Client: The target is a DUF4440 domain-containing protein from Verrucomicrobiota, possibly just one domain of it: MFGKQLFKDKYNKMTGYTQPTLWCNELNAGNLEPLLECYSNDAILFATFKAEPITTPQGIRDYFTAFLAREEAGVKFDESTTIQHDISENVYSCNGLYEFFYCENEELIRHAARFTFIVEVDHKHLIRHHHSSIIPT

The starting binder is a nanobody: EVQLVESGGGVVQPGGSLRLSCVASRITSSSGARAWYRQTPGNQRDWLATILENGVSAYADSVKGRFTVSRDNAKNTVYLQMNSLRPEDTALYYCRDRANSYWGQGTLVTVSS

This is the structural model for those sequences.
Amino acid sequence: MFGKQLFKDKYNKMTGYTQPTLWCNELNAGNLEPLLECYSNDAILFATFKAEPITTPQGIRDYFTAFLAREEAGVKFDESTTIQHDISENVYSCNGLYEFFYCENEELIRHAARFTFIVEVDHKHLIRHHHSSIIPT
Amino acid sequence: EVQLVESGGGVVQPGGSLRLSCVASRITSSSGARAWYRQTPGNQRDWLATILENGVSAYADSVKGRFTVSRDNAKNTVYLQMNSLRPEDTALYYCRDRANSYWGQGTLVTVSS
Repeated sequence: MFGKQLFKDKYNKMTGYTQPTLWCNELNAGNLEPLLECYSNDAILFATFKAEPITTPQGIRDYFTAFLAREEAGVKFDESTTIQHDISENVYSCNGLYEFFYCENEELIRHAARFTFIVEVDHKHLIRHHHSSIIPT
Repeated sequence: EVQLVESGGGVVQPGGSLRLSCVASRITSSSGARAWYRQTPGNQRDWLATILENGVSAYADSVKGRFTVSRDNAKNTVYLQMNSLRPEDTALYYCRDRANSYWGQGTLVTVSS
């Protein structure tokens, strides 16, 4: 369980599991290196804003570098939709809806998406798989 | 609560230069994204630039080519180098850590002949 450091009104914080709570906090703080450290070296990322899967650490770095450089970039989890699933003693998933946001031309832009994180406990709760897709319309 | 302190403001002539500093004293995520904003009376704060931990930066169109953001992670400090200053750059300048919703006092820049 993390300490009681709270982010202000702009961001939310999930509880109960190390991921995706740590990932969320690092992304919303714009902390590139700690965010990248959430991923295992062999992680696969189906990123919200890229059609092709990202299968290399450098690819994941390039993706989040571009996202975090956007004005006020962040994510807000919808905790009411979040489902955590203990797959084994060493593996869990966290699944649900979240919304990416950033400012562009003085407008707040929002992109609602669906997520799945698959996390390995034994390796400091590293993310082995992260799928994020725009909600179909 | 995180404290960011802006400094380096002052009075300069049009065409002049000024370097602003932003020092973070105590942040658990103080190495994250930092941004500069400015505000004139009666207006919203305008975003100027963002810089990431690794030095990657982005700029508003209004300041591209004239302003440069940089950082010294060892000192927890971010800088804004402002060149070719214009009277419309007169404003109160703020630095912000992305995780922090607190606005400091800012540092005043006045560009006048």

Where do they meet?

Consultant: At two neighbouring stretches of helix and loop on the target, Asn28 to Pro34 and Thr65 to Ala73. The binder's CDR1 loop lies against target Gly30 and Asn31, and CDR2 covers Leu32, Thr65, Leu68 and Ala69. In CDR3, Arg96 forms a salt bridge with target Glu72, while Arg98 hydrogen-bonds to the backbone of Leu68 and Arg70. Numbering runs sequentially along each chain, not by an antibody scheme. All structures and binding effects here are computed predictions, not measurements.

Client: Each trial mutates the parent sequence, the best binder so far. What comes of glutamate 53 to arginine with alanine 58 to glutamine?

Consultant: Predicted binding is greatly reduced. In the parent, these CDR2 residues only graze the target, Glu53 at Leu32, Glu33 and Pro34, and Ala58 at Ala69. The variant has no reliable binding pose. Both replacements are larger and may not fit, but their effects cannot be separated.

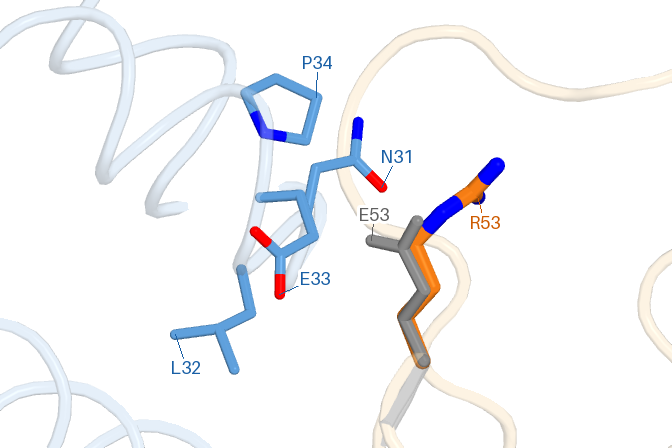
Glutamate 53 to arginine, laid onto the parent's pose near target Asn31 to Pro34, with the old side chain gray, the new one orange and target residues blue. Only one of the repeated predictions is pictured each time, with dashes for its possible hydrogen bonds; the text goes by what most predictions agree on, which may be fewer bonds.

Client: What about serine 31 to glutamine, in CDR1?

Consultant: Computed binding goes up, and this becomes the parent sequence. Either side chain only brushes target Asn31. However, binder Ser30 gains a hydrogen bond to Asn31, and Arg98 now rests against target Asn28, so the benefit may come indirectly from how the loops settle.

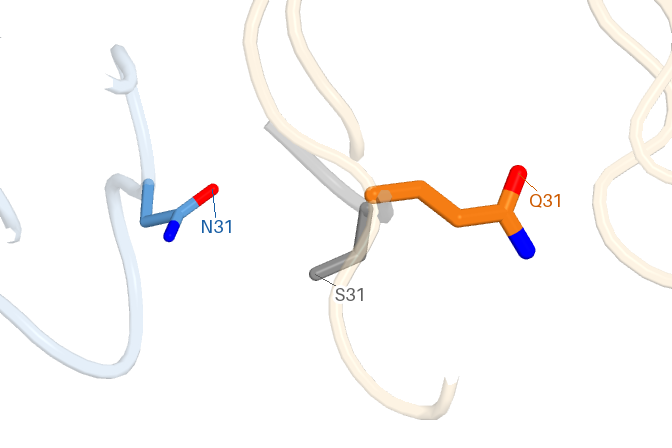
Serine 31 to glutamine, with target Asn31.

Client: And serine 30 to threonine together with glycine 32 to aspartate?

Consultant: The pair is expected to reduce affinity sharply, so it is dropped. Binder Ser30 and the backbone of Gly32 both hydrogen-bond to target Asn31 in the parent, whereas the variant finds no dependable placement. Glycine permits close approaches and unusual backbone angles that aspartate might prevent, though threonine could also be responsible.

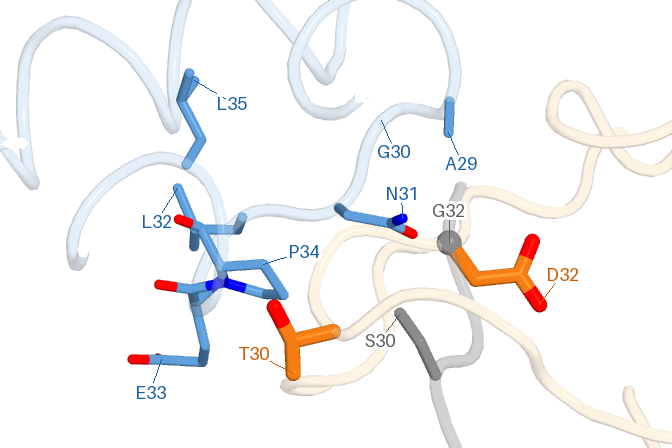
Serine 30 to threonine and glycine 32 to aspartate, laid onto the parent's pose beside target Ala29 to Leu35.

Client: How does glutamate 53 to aspartate fare?

Consultant: Predicted binding is improved, and the mutation is carried forward. Binder Glu53 lies against target Glu33, putting two negative charges together. Asp53, one carbon shorter, instead nestles against Asn31 and Leu32 and hydrogen-bonds to the backbone of Leu32 and Glu33. The shorter reach probably lets the carboxylate meet backbone NH groups while easing the repulsion. Binder Ala33 also gains contact with target Gly30, although Ser30 loses its bond to Asn31 and Ala58 its contact with Ala69.

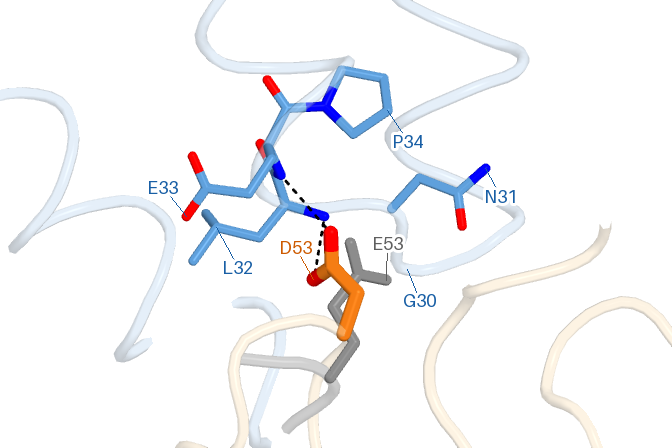
Glutamate 53 to aspartate, with target Gly30 to Pro34.

Client: What does threonine 28 to alanine do?

Consultant: Predicted binding is essentially unchanged, and the parent stays. Neither residue at this CDR1 position keeps a consistent contact with the target, so the threonine's hydroxyl seems to offer the interface little.

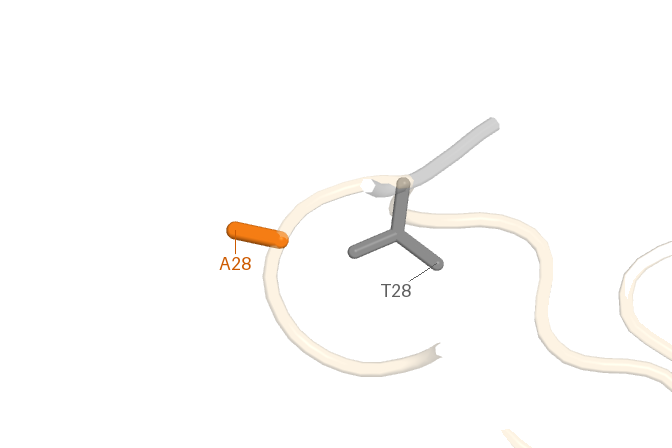
Threonine 28 to alanine, with the old binder laid onto the new pose and no target residue near enough to draw.

Client: Suppose threonine 50 to aspartate is combined with arginine 98 to tyrosine?

Consultant: Computed binding goes down a long way, so neither is kept. In the parent, binder Thr50 touches target Ala69, and Arg98 lies against Ala29 and Glu72 while bonding to the backbone of Leu68 and Arg70. The variant docks differently: Asp50 forms salt bridges with target Lys76 and Arg110, while Tyr98 meets Lys76 and Phe101 and makes a backbone hydrogen bond to Asn28. These new contacts apparently cannot replace the original arrangement.

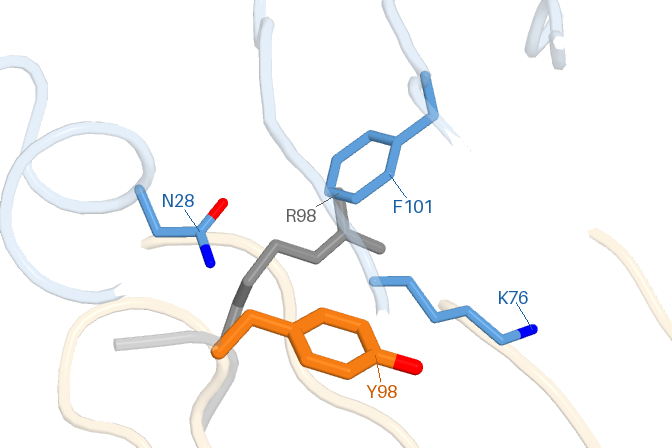
Arginine 98 to tyrosine, with the old binder laid onto the new pose near target Asn28, Lys76 and Phe101.

Client: What about serine 101 to methionine, in CDR3?

Consultant: It is expected to leave affinity about the same and is not adopted. Both side chains touch target Phe7, outside the main site. Methionine could suit an aromatic neighbour, but it picks up no additional partner.

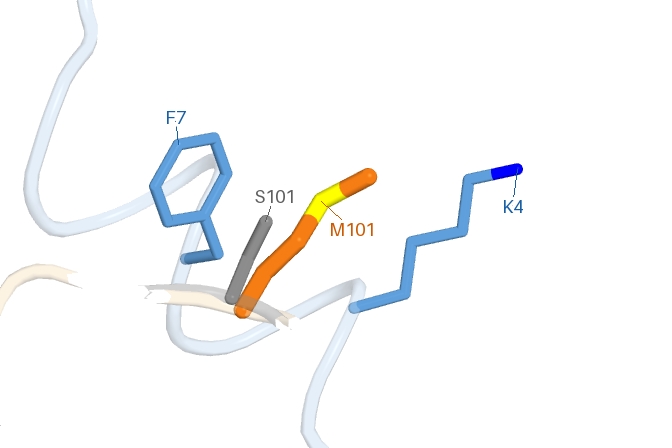
Serine 101 to methionine, with target Lys4 and Phe7.

Client: And glutamine 31 to threonine with tyrosine 102 to leucine?

Consultant: Together they are expected to enhance affinity, and both enter the parent sequence. Where binder Gln31 only skims target Asn31, Thr31 hydrogen-bonds to it, plausibly because its short side chain holds a hydroxyl at a suitable distance. Position 102 in CDR3 has no lasting target contact either way, and framework Tyr37 loses its bond to target Glu72. The new hydrogen bond is an appealing explanation, but neither mutation is tested alone.

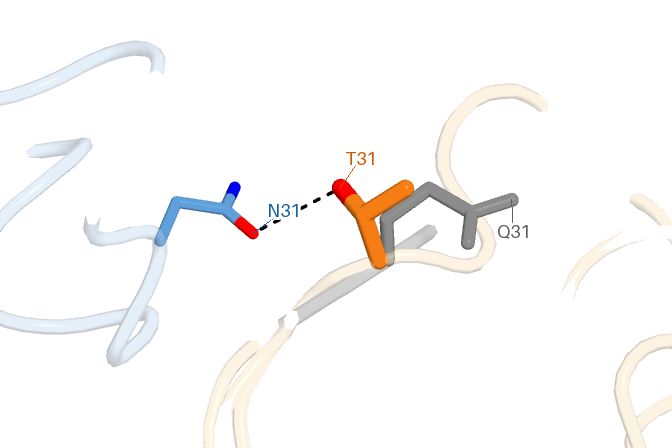
Glutamine 31 to threonine, with target Asn31.

Client: What happens with arginine 98 to tryptophan?

Consultant: Predicted binding is heavily reduced, and the parent stands. Binder Arg98 bridges both target stretches, touching Asn28, Ala29 and Glu72 and bonding to the backbone of Leu68 and Arg70. With tryptophan, no trustworthy pose emerges. A rigid ring system probably cannot copy arginine's flexible reach and multiple hydrogen-bond donors.

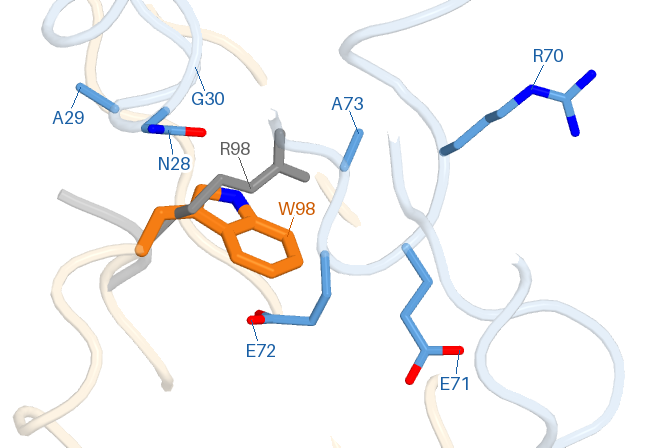
Arginine 98 to tryptophan, laid onto the parent's pose near target Asn28 to Gly30 and Arg70 to Ala73.

Client: How about alanine 33 to aspartate plus leucine 52 to valine?

Consultant: Computed binding goes down steeply, and both are set aside. Binder Ala33 sits on target Gly30 and makes backbone-to-backbone hydrogen bonds with Ala29 and Gly30, while Leu52 covers Thr65 and Leu68. The variant's placement is uncertain. Aspartate may bury a charge in a tight space, or valine may fall short of its partners; this trial cannot distinguish the two.

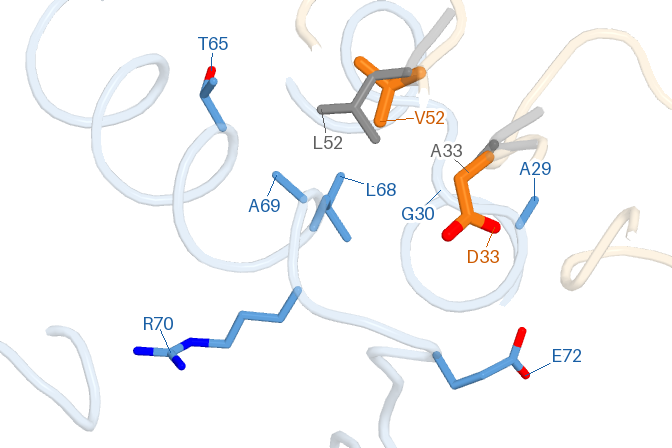
Alanine 33 to aspartate and leucine 52 to valine, laid onto the parent's pose near target Ala29, Gly30, Thr65 and Leu68.

Client: What does alanine 58 to phenylalanine bring?

Consultant: A large reduction in predicted binding, so the parent is retained. Binder Ala58 makes only glancing contact with target Ala69. With Phe58 the nanobody adopts another pose, in which the ring has no steady partner. There may be little room here, which would also fit the earlier pair containing glutamine.

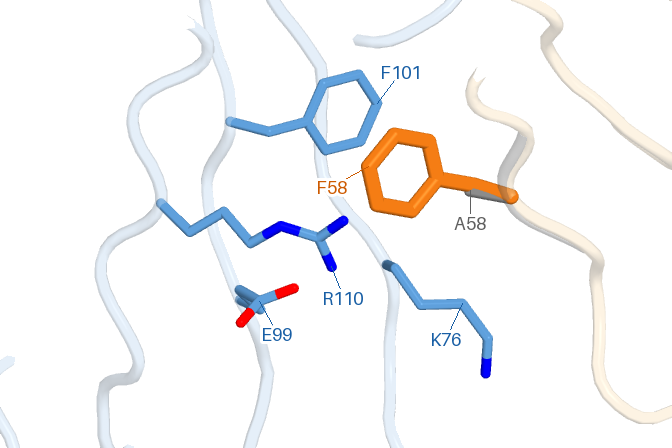
Alanine 58 to phenylalanine, with the old binder laid onto the new pose near target Lys76, Glu99, Phe101 and Arg110.

Client: And aspartate 53 to phenylalanine?

Consultant: This is expected to reduce affinity greatly and is not kept. Binder Asp53's contacts with target Asn31 and Leu32 disappear, along with its bonds to the Leu32 and Glu33 backbone, and Phe53 finds no stable replacement. Elsewhere, binder Tyr37 regains its bond to target Glu72, Arg96 leans on Glu72, and Ala58 touches Ala69, without making up the loss. Removing the negative charge near Glu33 seems insufficient when the side chain cannot accept hydrogen bonds.

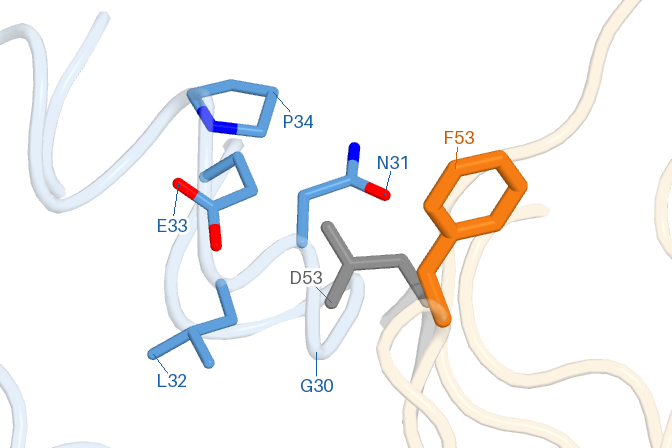
Aspartate 53 to phenylalanine, with target Gly30 to Pro34.

Client: What about arginine 96 to alanine?

Consultant: Computed binding goes down drastically, leaving the parent in place. Alanine cannot form binder Arg96's salt bridge with target Glu72, and the complex no longer has a well-defined pose. That charge pair probably anchors CDR3 to the acidic loop.

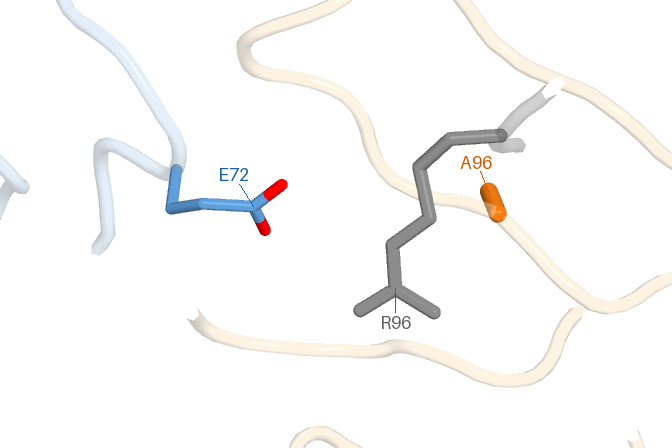
Arginine 96 to alanine, with target Glu72.

Client: How does arginine 98 to methionine compare?

Consultant: Predicted binding is far below the parent's, so arginine stays. Methionine is long and flexible, but it has no charge and cannot donate hydrogen bonds to the backbone of target Leu68 and Arg70. No convincing pose results, suggesting that arginine's polar tip matters as well as its length.

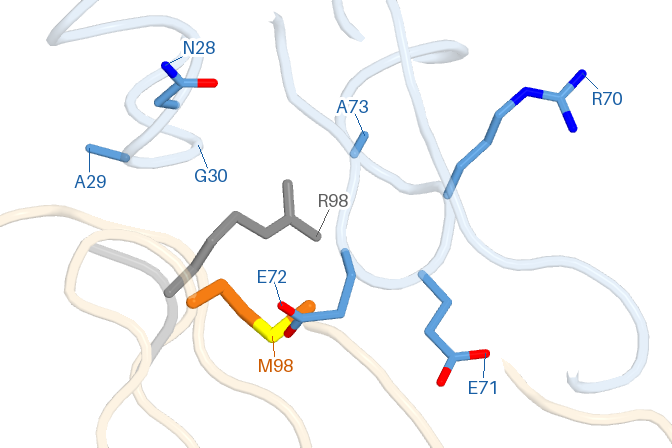
Arginine 98 to methionine, laid onto the parent's pose near target Asn28 to Gly30 and Arg70 to Ala73.

Client: And leucine 52 to glutamine?

Consultant: The mutation is expected to reduce affinity severely and is discarded. Binder Leu52 lies on target Thr65 and Leu68, while the glutamine variant has no reliable placement. Glutamine is similar in size but puts a polar amide on a largely nonpolar helix surface. Taken with the valine pair, this suggests a need for both hydrophobicity and reach.

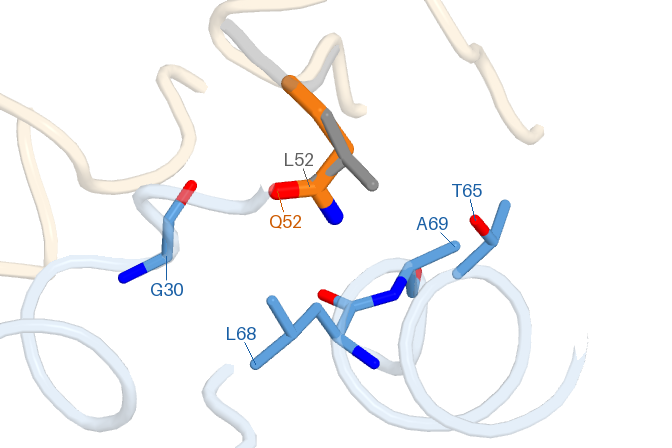
Leucine 52 to glutamine, laid onto the parent's pose near target Gly30, Thr65, Leu68 and Ala69.

Client: What follows from alanine 33 to arginine?

Consultant: Computed binding goes down by a wide margin, and alanine remains. Binder Arg33 keeps the contact with target Gly30 and the backbone bond to Ala29, and adds hydrogen bonds to the backbone of Asn28, Leu68 and Ala73. Binder Tyr37 also bonds to target Glu72, and Arg98 reaches Phe101. But the backbone bond to Gly30 goes, binder Thr31 and Gly32 lose their bonds to target Asn31, and Thr50 leaves Ala69. The long side chain appears to make its bonds at the cost of CDR1's close fit.

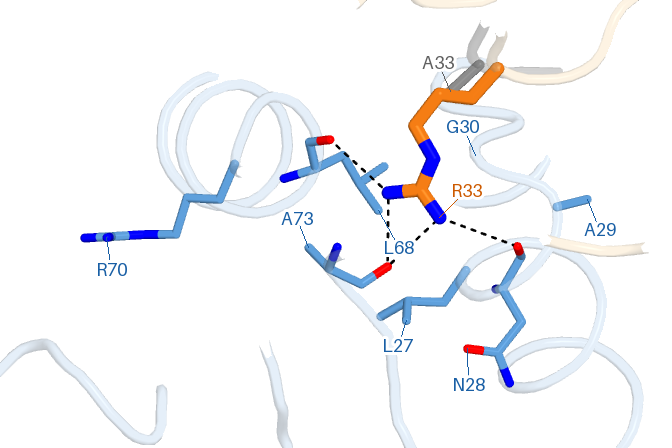
Arginine replacing alanine 33, with target Leu27 to Gly30, Leu68, Arg70 and Ala73.

Client: What about arginine 98 to valine?

Consultant: Predicted binding is greatly reduced, and the parent carries on. Short, nonpolar valine can neither span the gap between target Ala29 and Glu72 nor supply arginine's hydrogen bonds, and the pose is unresolved. Tryptophan, methionine and valine differ widely in shape, so their shared lack of arginine's charged, hydrogen-donating tip is the likely cause.

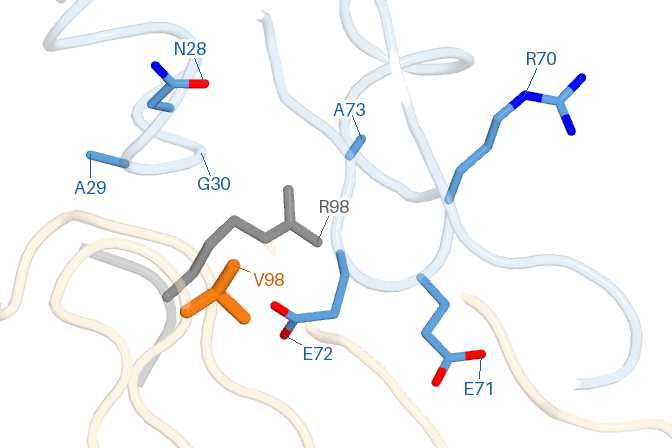
Arginine 98 to valine, laid onto the parent's pose near target Asn28 to Gly30 and Arg70 to Ala73.

Client: And asparagine 54 to tyrosine, in CDR2?

Consultant: Computed binding goes down, so it is not taken up. Binder Asn54 lightly touches target Leu32, Glu33 and Arg61. Tyr54 rests on Glu33, while binder Arg98 loses contact with target Ala29. The ring may nudge the binder out of position, though the contacts do not clearly explain the result.

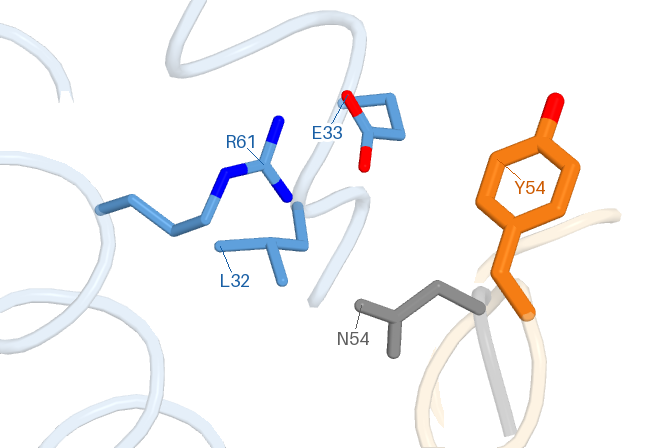
Asparagine 54 to tyrosine, with target Leu32, Glu33 and Arg61.

Client: Which design comes out best overall?

Consultant: The one carrying serine 31 to threonine, glutamate 53 to aspartate and tyrosine 102 to leucine. Its predicted binding is greatly improved over the start, and its interface is modelled with confidence. Its sequence is: EVQLVESGGGVVQPGGSLRLSCVASRITSSTGARAWYRQTPGNQRDWLATILDNGVSAYADSVKGRFTVSRDNAKNTVYLQMNSLRPEDTALYYCRDRANSLWGQGTLVTVSS

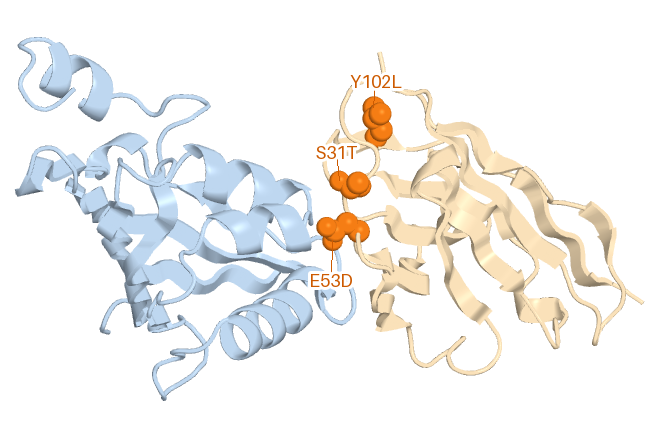
The final complex, with the target pale blue, the binder pale orange and side chains differing from the start as orange spheres.

Client: What does this target want from a binder?

Consultant: The predictions favor precise hydrogen bonding, much of it to the target's backbone. In CDR3, they favor Arg96 to pair with target Glu72 and Arg98 to reach the backbone of Leu68 and Arg70. In CDR2, they favor a short acceptor, Asp53, against the Leu32 and Glu33 backbone, and hydrophobic Leu52 on Thr65 and Leu68. In CDR1, they favor compact Thr31, Gly32 and Ala33 along target Ala29 to Asn31, although the evidence for the first two comes from paired mutations. Framework Tyr37 and Trp47 complete the modelled interface at target Glu71.

The predictions argue against replacing either arginine, making binder position 52 polar, or adding bulk at 33, 53, 54 or 58. New contacts are worth little here if they displace the ones that hold the loops against the target.